An aspartate on a helix, with two methionines close by, is the most distinctive residue of this site on the DUF86 domain-containing protein from Flavobilium's namesake genus, Flavobacterium. It sets a negative charge beside a hydrophobic patch, and the binder facing it is a nanobody. Every structure and binding outcome here is computed, not measured.

Target sequence: MSKSEIEYLRHIKQECEFILEHSKGLVEEAFYEDQVLKRAFTRCLEIIGEASKRVSLDFRLKYNSIPWKDMAGMRDKIIHHYEGVDYEIVWDTIQNRIPELDCQIELIIKEHK

Starting nanobody: EVQLLESGGGEVQPGGSLRLSCAASGFRIRLNTMSWYRQAPGKQREWVSVIKVDGSTEYAESVKGRFTISRDNAKNTLYLQMSSLRAEDTAVYYCAKEIMRMGSRYKSPEGYWGQGTLVTVKP

The predicted pose of the binder on its target:
């Protein structure tokens, strides 16, 4: 298993940690009103998506609990041509999926000391 | 090919105990949110309990204090320890691997389900 795969996972982990750190105690209405966080979290999700595209098929099959396809398609999922970023999807992702992804990535990284 | 095979159901007297098992294959339970659901005759399937990737657990109010969810990562097996059983607990119990879609408008959680195991608490 390549060291480059673990480096892509570390990039994903860094973005998850940023999101979790800056979303502590954040309520939905405050997120929608924070123009800086909205852009920062959107960028984090894009970086997660780009890193996941670089992970090999063999690695993705081994760790099939990770939603690799959804992550790789992240930009298309959150950007509407006419409306720009769909911040409801961004909010849903940071609240309902990023904590689990962070934990999954941590466990995988630990297995490859 | 995800598979979930529940076992351990049966008949029990009120106040009794049972332990349900769910053998998982095709994925690692350590890396997934895992749940138990149940469906009583003529009723909709209802959530019972969850164990998350980080090990934290949650329970439906109706079973809190009586049921304990746990997992054995080495055996890739999920458990539901049921005690102080009541007639209302009679149902088919299902093990589920939760799938949370990422980057989509949230709605009904999707998951893989077992075939279920019947628990009957005699009146």
């Amino acid at each position: 298993m390549s060291k480059s795969e673990i480096e892509y996972l570390r990039h994903i982990k860094q973005e998850c940690e940023f999101i979790l750190e800056h979303s502590k105690g954040l309520v939905e209405e405050a997120f929608y009103e924070d123009q800086v966080l909205k852009r920062a979290f959107t960028r984090c999700l894009e970086i997660i998506g780009e890193a996941s595209k670089r992970v090999s098929l063999d690695f993705r099959l081994k760790y099939n609990s990770i939603p690799w396809k959804d992550m790789a398609g992240m930009r298309d999922k959150i950007i509407h041509h006419y409306e720009g970023v769909d911040y409801e999807i961004v909010w849903d992702t940071i609240q309902n999926r990023i904590p689990e992804l962070d934990c999954q990535i941590e466990l995988i990284i630990k297995e490859h000391k | 090919e995800v598979q979930l095979l529940e076992s351990g159901g049966g008949e029990v007297q009120p106040g009794g105990s049972l332990r349900l098992s769910c053998a998982a294959s095709g994925f690692r339970i350590r890396l997934n949110t895992m749940s138990w659901y149940r469906q009583a005759p003529g009723k909709q399937r209802e959530w019972v309990s969850v164990i998350k990737v980080d090990g934290s657990t949650e329970y439906a109010e109706s079973v809190k204090g009586r049921f304990t969810i746990s997992r054995d990562n080495a055996k890739n097996t999920l458990y539901l320890q049921m005690s102080s059983l009541r007639a209302e607990d009679t149902a088919v119990y299902y093990c589920a691997k939760e799938i949370m879609r990422m980057g989509s408008r949230y709605k009904s959680p999707e998951g893989y389900w077992g075939q279920g195991t019947l628990v009957t608490v005699k009146p």

Numbering is sequential along each chain, without an antibody scheme. All mutations are in the binder, and the starting nanobody is the initial working design.

Trial 1 changes Arg28 to Glu in CDR1, and Met100 to Arg and Met102 to Phe in CDR3. Arg28 forms a salt bridge with target Glu111, Met100 grazes target Arg97 and Glu100, and Met102 lies in the patch around target Pro67, Met71, Met74 and Leu101. The predicted effect is neutral, and the mutations are dropped. Arg100 pairs with target Glu100 but nears the like charge of Arg97, Phe102 also reaches target Ile98, and binder Arg30 takes over the Glu111 bridge. Gains and losses may cancel.

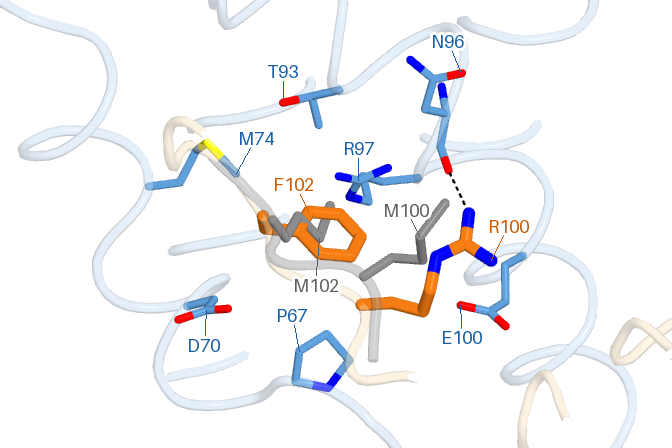
Met102 to Phe and Met100 to Arg, with old side chains gray, new ones orange, and target residues including Met74, Arg97 and Glu100 blue. The close-ups each come from a single predicted structure, whose polar contacts are dashed; the description keeps to bonds found in a majority of the models.

Trial 2 changes Ser104 to Ile in CDR3, where the serine brushes target Ile89 and Asp92. The mutation is predicted to strengthen binding and enters the working design. Ile104 makes only glancing contact with those residues and target Lys77, so the contacts do not explain the gain.

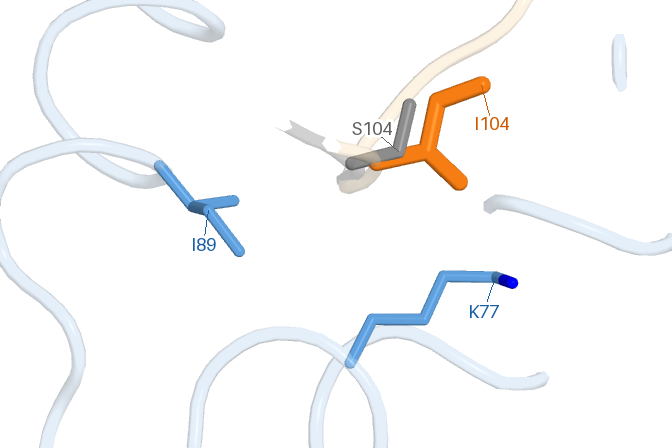
Ser104 to Ile near target Lys77 and Ile89.

Trial 3 combines Arg28 to Ile, Leu31 to Val and Arg105 to Lys. Arg28 pairs with target Glu111, Leu31 in CDR1 rests against target Tyr63 and Leu107, and Arg105 in CDR3 bridges target Asp86 and Glu88. The variant is a poorer predicted binder and is set aside. Ile28 leans on target Lys62 and Tyr63, Val31 loses Tyr63, and Lys105 bridges only Glu88. The lost contacts may share responsibility.

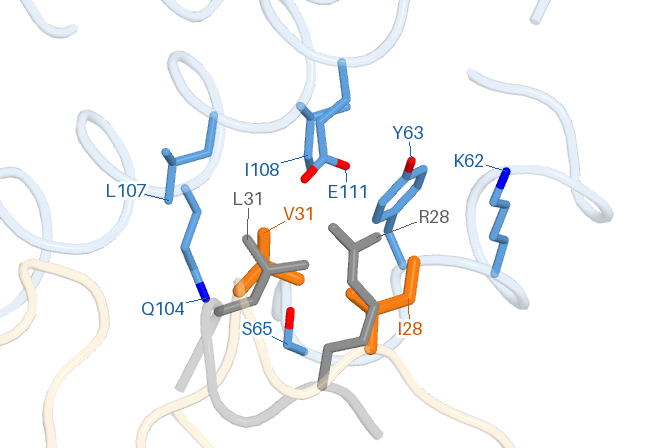
Leu31 to Val and Arg28 to Ile near target Tyr63, Leu107 and Glu111.

Trial 4 changes Gly103 to Arg, at a CDR3 position that skims target Met74, Lys77, Ile89 and Thr93. The predicted effect is strongly negative, and glycine stays. No reliable bound arrangement emerges. The loop probably lacks room for a large side chain here, or needs a backbone shape that glycine adopts easily.

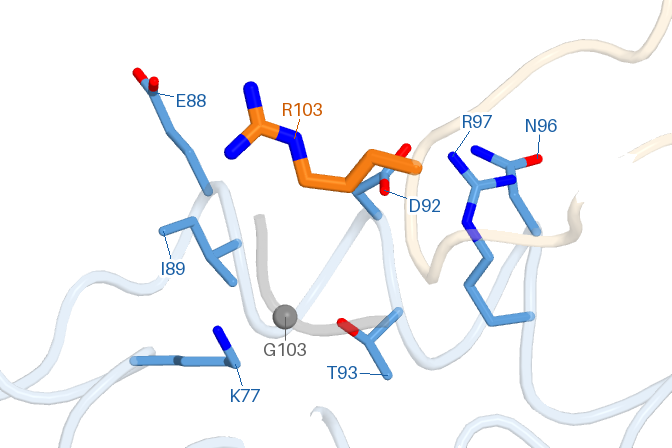
Gly103 to Arg, overlaid on the working design's pose, near target Lys77, Ile89 and Thr93.

Trial 5 brings together Arg28 to Asn, Arg101 to Lys and Tyr106 to His. Arg28 bridges target Glu111, while in CDR3 Arg101 both lies against and pairs with target Asp70, and Tyr106 grazes target Arg97. The set is computed to be highly unfavorable and is discarded. Lys101 keeps the salt bridge without the packing, His106 makes no lasting contact, and binder Arg30 picks up Glu111. Arginine's broad, flat end may fit Asp70 better, though that mutation is not isolated.

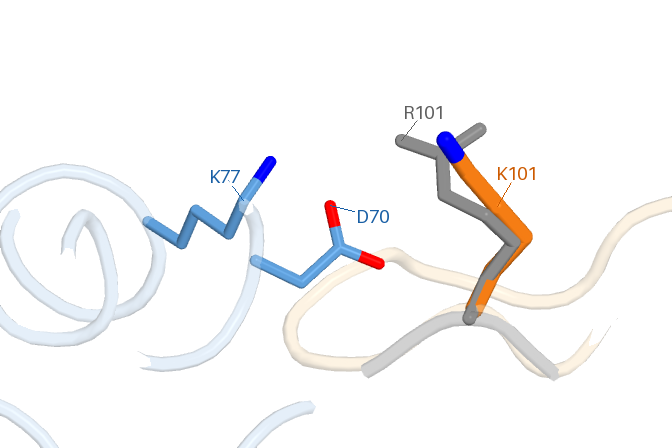
Arg101 to Lys near target Asp70 and Lys77.

Trial 6 changes Arg105 to Tyr, replacing the partner of target Asp86, Glu88 and Ile89. This is predicted to weaken binding greatly, so arginine remains. Tyr105 hydrogen-bonds to Glu88 and still meets Ile89, but both salt bridges go, and binder Met100 loses its packing against target Arg97. A rigid ring may sit awkwardly enough to disturb the loop.

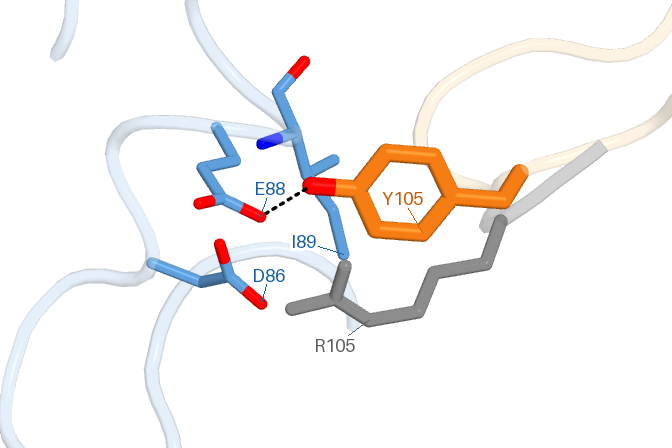
Arg105 to Tyr near target Asp86, Glu88 and Ile89.

Trial 7 makes Thr33 to Lys, Arg101 to Asp and Gly103 to Gln. Thr33 in CDR1 hydrogen-bonds to target Glu100, Arg101 pairs with target Asp70, and Gly103 skims the surface. The result is a much poorer predicted binder and is not kept. Its placement is too uncertain to read contacts, but an acid facing Asp70 and added bulk at the glycine are both plausible causes.

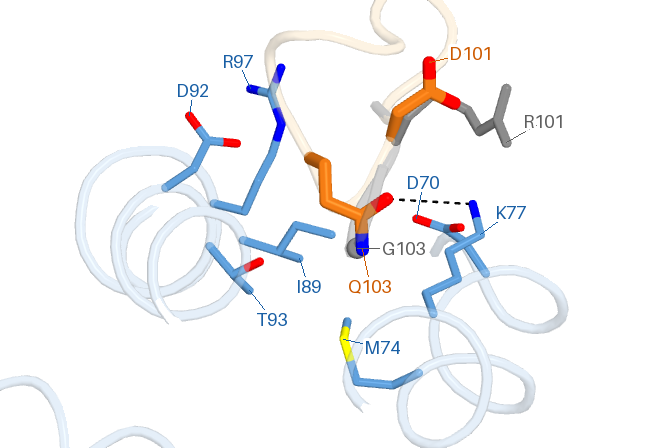
Arg101 to Asp and Gly103 to Gln near target Asp70, Met74 and Lys77.

Trial 8 changes only Arg28 to Lys, at the salt bridge with target Glu111. Predicted binding is essentially unchanged, and the working design stands. Lys28 gives up the bridge and just brushes target Ser65, while binder Leu31 gains target Ile108. The bridge seems dispensable, as exposed ion pairs often are.

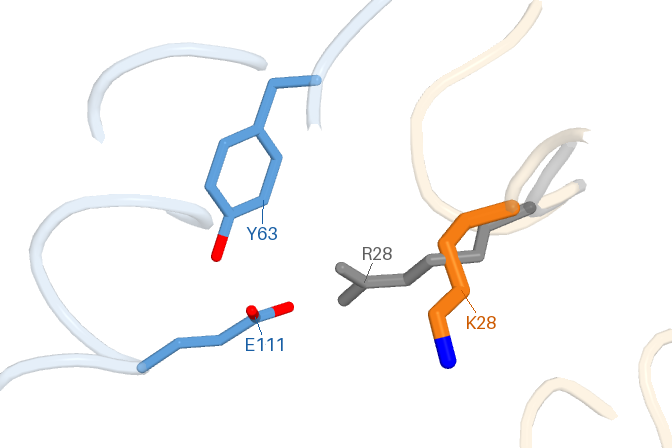
Arg28 to Lys near target Tyr63 and Glu111.

Trial 9 combines Arg28 to Glu, Thr33 to Ala and Met102 to Phe. On the target, the old residues engage Glu111, Glu100 and the methionine patch, respectively. The predicted effect is large and negative, and none is retained. Glu28 sits near the like charge of Glu111, Ala33 loses the hydrogen bond, and Phe102 fills the patch. Since Glu28 and Phe102 also appear in neutral trial 1, suspicion falls on Ala33, although the backgrounds differ.

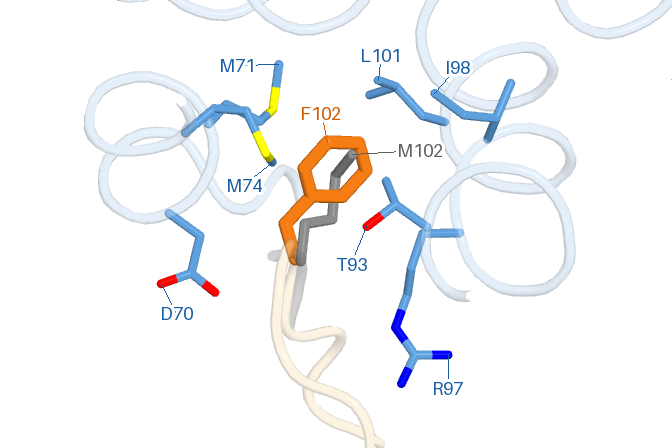
Met102 to Phe among target Met71, Met74, Ile98 and Leu101.

Trial 10 introduces Asn32 to His, Arg101 to Lys and Gly103 to Gln. Asn32 in CDR1 hydrogen-bonds to target Ser65, Arg101 pairs with target Asp70, and Gly103 passes close to target Thr93. The combination is predicted to weaken binding sharply and is dropped. No dependable pose results. It echoes earlier losses involving binder positions 101 and 103, without separating them from the histidine.

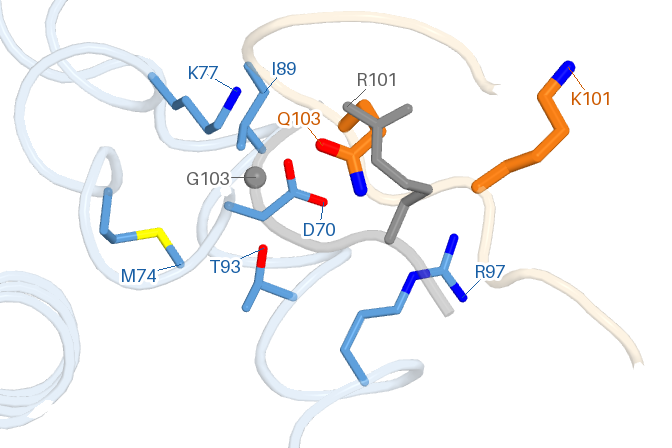
Arg101 to Lys and Gly103 to Gln, overlaid on the working design's pose, near target Asp70, Met74 and Thr93.

Trial 11 makes Leu31 to Ile, Ile104 to Gln and Arg105 to Asn. Leu31 lies against target Tyr63 and Leu107, Ile104 grazes target Ile89, and Arg105 bridges target Asp86 and Glu88. This is computed to be very unfavorable and is not adopted. The nanobody cannot be placed with confidence. Two neutral polar side chains may suit Ile89 and its neighboring acids poorly.

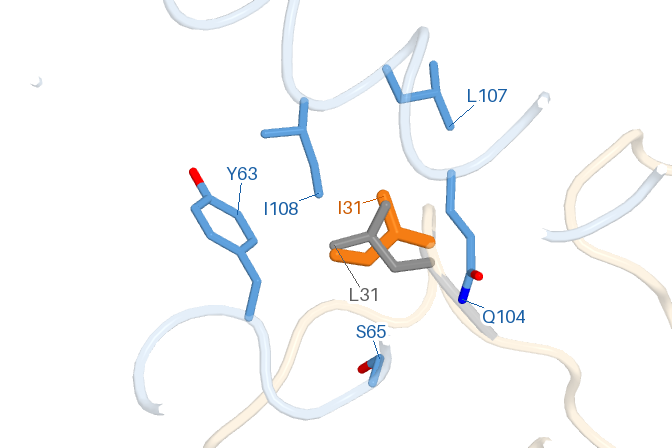
Leu31 to Ile near target Tyr63, Leu107 and Ile108.

Trial 12 changes Leu31 to Phe, Val53 to Thr and Met100 to Tyr. Leu31 meets target Tyr63 and Leu107, Val53 in CDR2 covers target Glu100, Cys103 and Gln104, and Met100 now nestles among target Pro67, Arg97, Glu100 and Leu101. A far poorer predicted binder results, and it is discarded. There is no trustworthy pose to inspect, but the two rings may crowd spaces that are already filled.

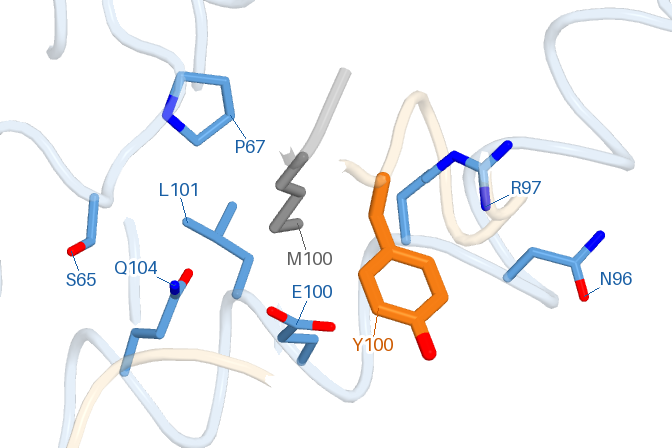
Met100 to Tyr, overlaid on the working design's pose, near target Pro67, Arg97 and Leu101.

Trial 13 joins Leu31 to Ile, Asn32 to Asp and Arg101 to Gln. Their target partners include Tyr63 and Leu107 for Leu31, Ser65 for Asn32, and Asp70 for Arg101. The predicted effect is strongly negative, leaving the working design as it is. Ile31 and Asp32 preserve their contacts, whereas Gln101 keeps only a backbone hydrogen bond to target Arg97. Losing Asp70 is the likeliest cause, though the new charge on Asp32 could contribute.

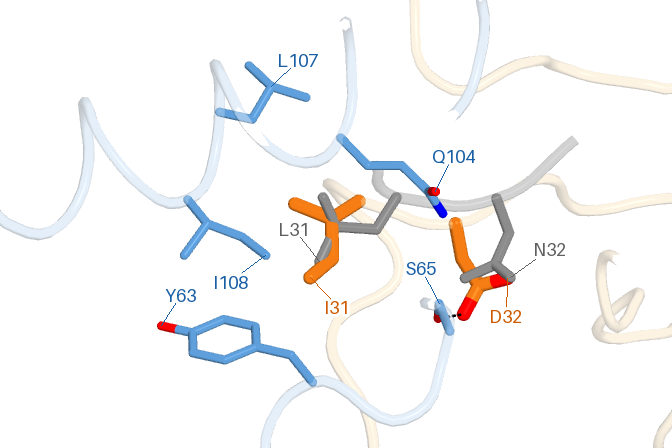
Leu31 to Ile and Asn32 to Asp near target Tyr63, Ser65 and Leu107.

Trial 14 changes Asn32 to Ser, at the hydrogen bond to target Ser65. The mutation is computed to be favorable and is carried forward. Ser32 keeps the bond, binder Gly26 gains a backbone hydrogen bond to target Asn64, and binder Leu31 reaches target Ile108. The shorter side chain may let CDR1 settle closer.

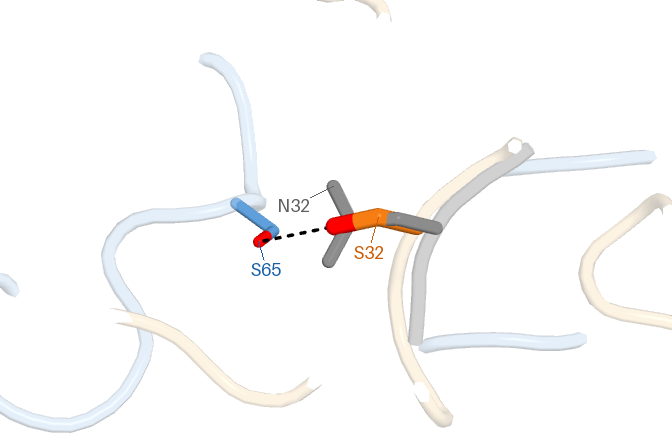
Asn32 to Ser beside target Ser65.

Trial 15 changes Arg105 to Ile, where arginine bridges target Asp86 and Glu88 and touches Ile89. The predicted effect is negligible, and arginine stays. Ile105 lies against target Glu88, Ile89 and Asp92. This packing may offset the missing salt bridges, which suggests that lost charge alone does not explain the tyrosine result.

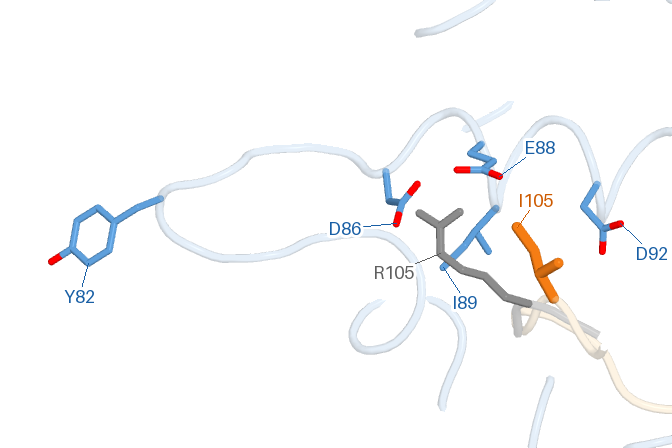
Arg105 to Ile near target Glu88, Ile89 and Asp92.

Trial 16 combines Ile29 to Val and Arg30 to Val in CDR1 with Gly111 to Tyr in CDR3. Of the three, only Arg30 has a steady contact, with target Leu107. The variant is a better predicted binder and becomes the working design. Val30 only grazes Leu107, and the other two make no lasting contact. Binder Glu98 loses both a salt bridge with target Arg97 and a like-charge approach to target Glu100. These contacts offer no clear explanation, and no single mutation can take the credit.

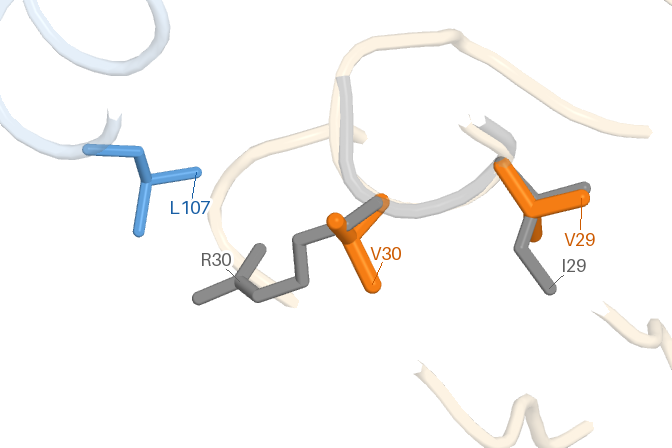
Arg30 to Val and Ile29 to Val, with target Leu107.

The best design carries Ile29 to Val, Arg30 to Val, Asn32 to Ser, Ser104 to Ile and Gly111 to Tyr. It is a far better predicted binder than the start, with a confidently modelled interface.

Final sequence: EVQLLESGGGEVQPGGSLRLSCAASGFRVVLSTMSWYRQAPGKQREWVSVIKVDGSTEYAESVKGRFTISRDNAKNTLYLQMSSLRAEDTAVYYCAKEIMRMGIRYKSPEYYWGQGTLVTVKP

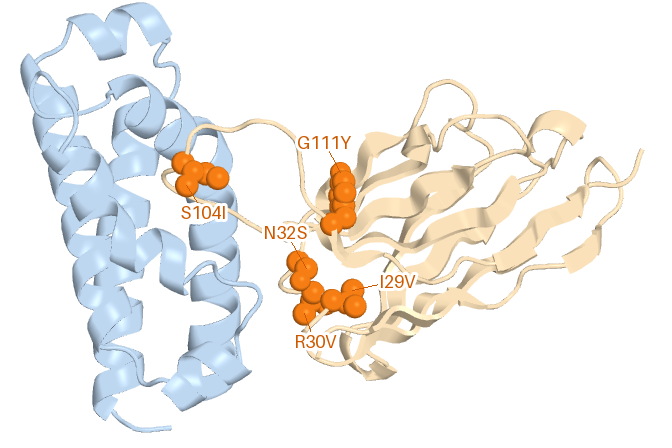
The final complex, with the target pale blue, the binder pale orange and side chains that differ from the start as orange spheres.

The predictions favor a CDR3 with Met100 and Met102 against the target's hydrophobic patch, Arg101 on target Asp70, glycine at 103 and isoleucine over serine at 104. Binder position 105 can use arginine to pair with target Asp86 and Glu88, or isoleucine to pack nearby. In the other loops, they favor Leu31 against target Tyr63, Leu107 and Ile108, a small hydrogen-bonding Ser32 at target Ser65, and Thr33 and Val53 at target Glu100. The Arg28 salt bridge appears optional, while Val29, Val30 and Tyr111 are supported only as a group.

The clearest things to avoid in the binder are arginine at 103 and tyrosine at 105, each predicted to be very costly alone. Replacing Arg101 or Thr33, or placing rings at 31 and 100, also accompanies large predicted losses, although that evidence comes only from combined mutations.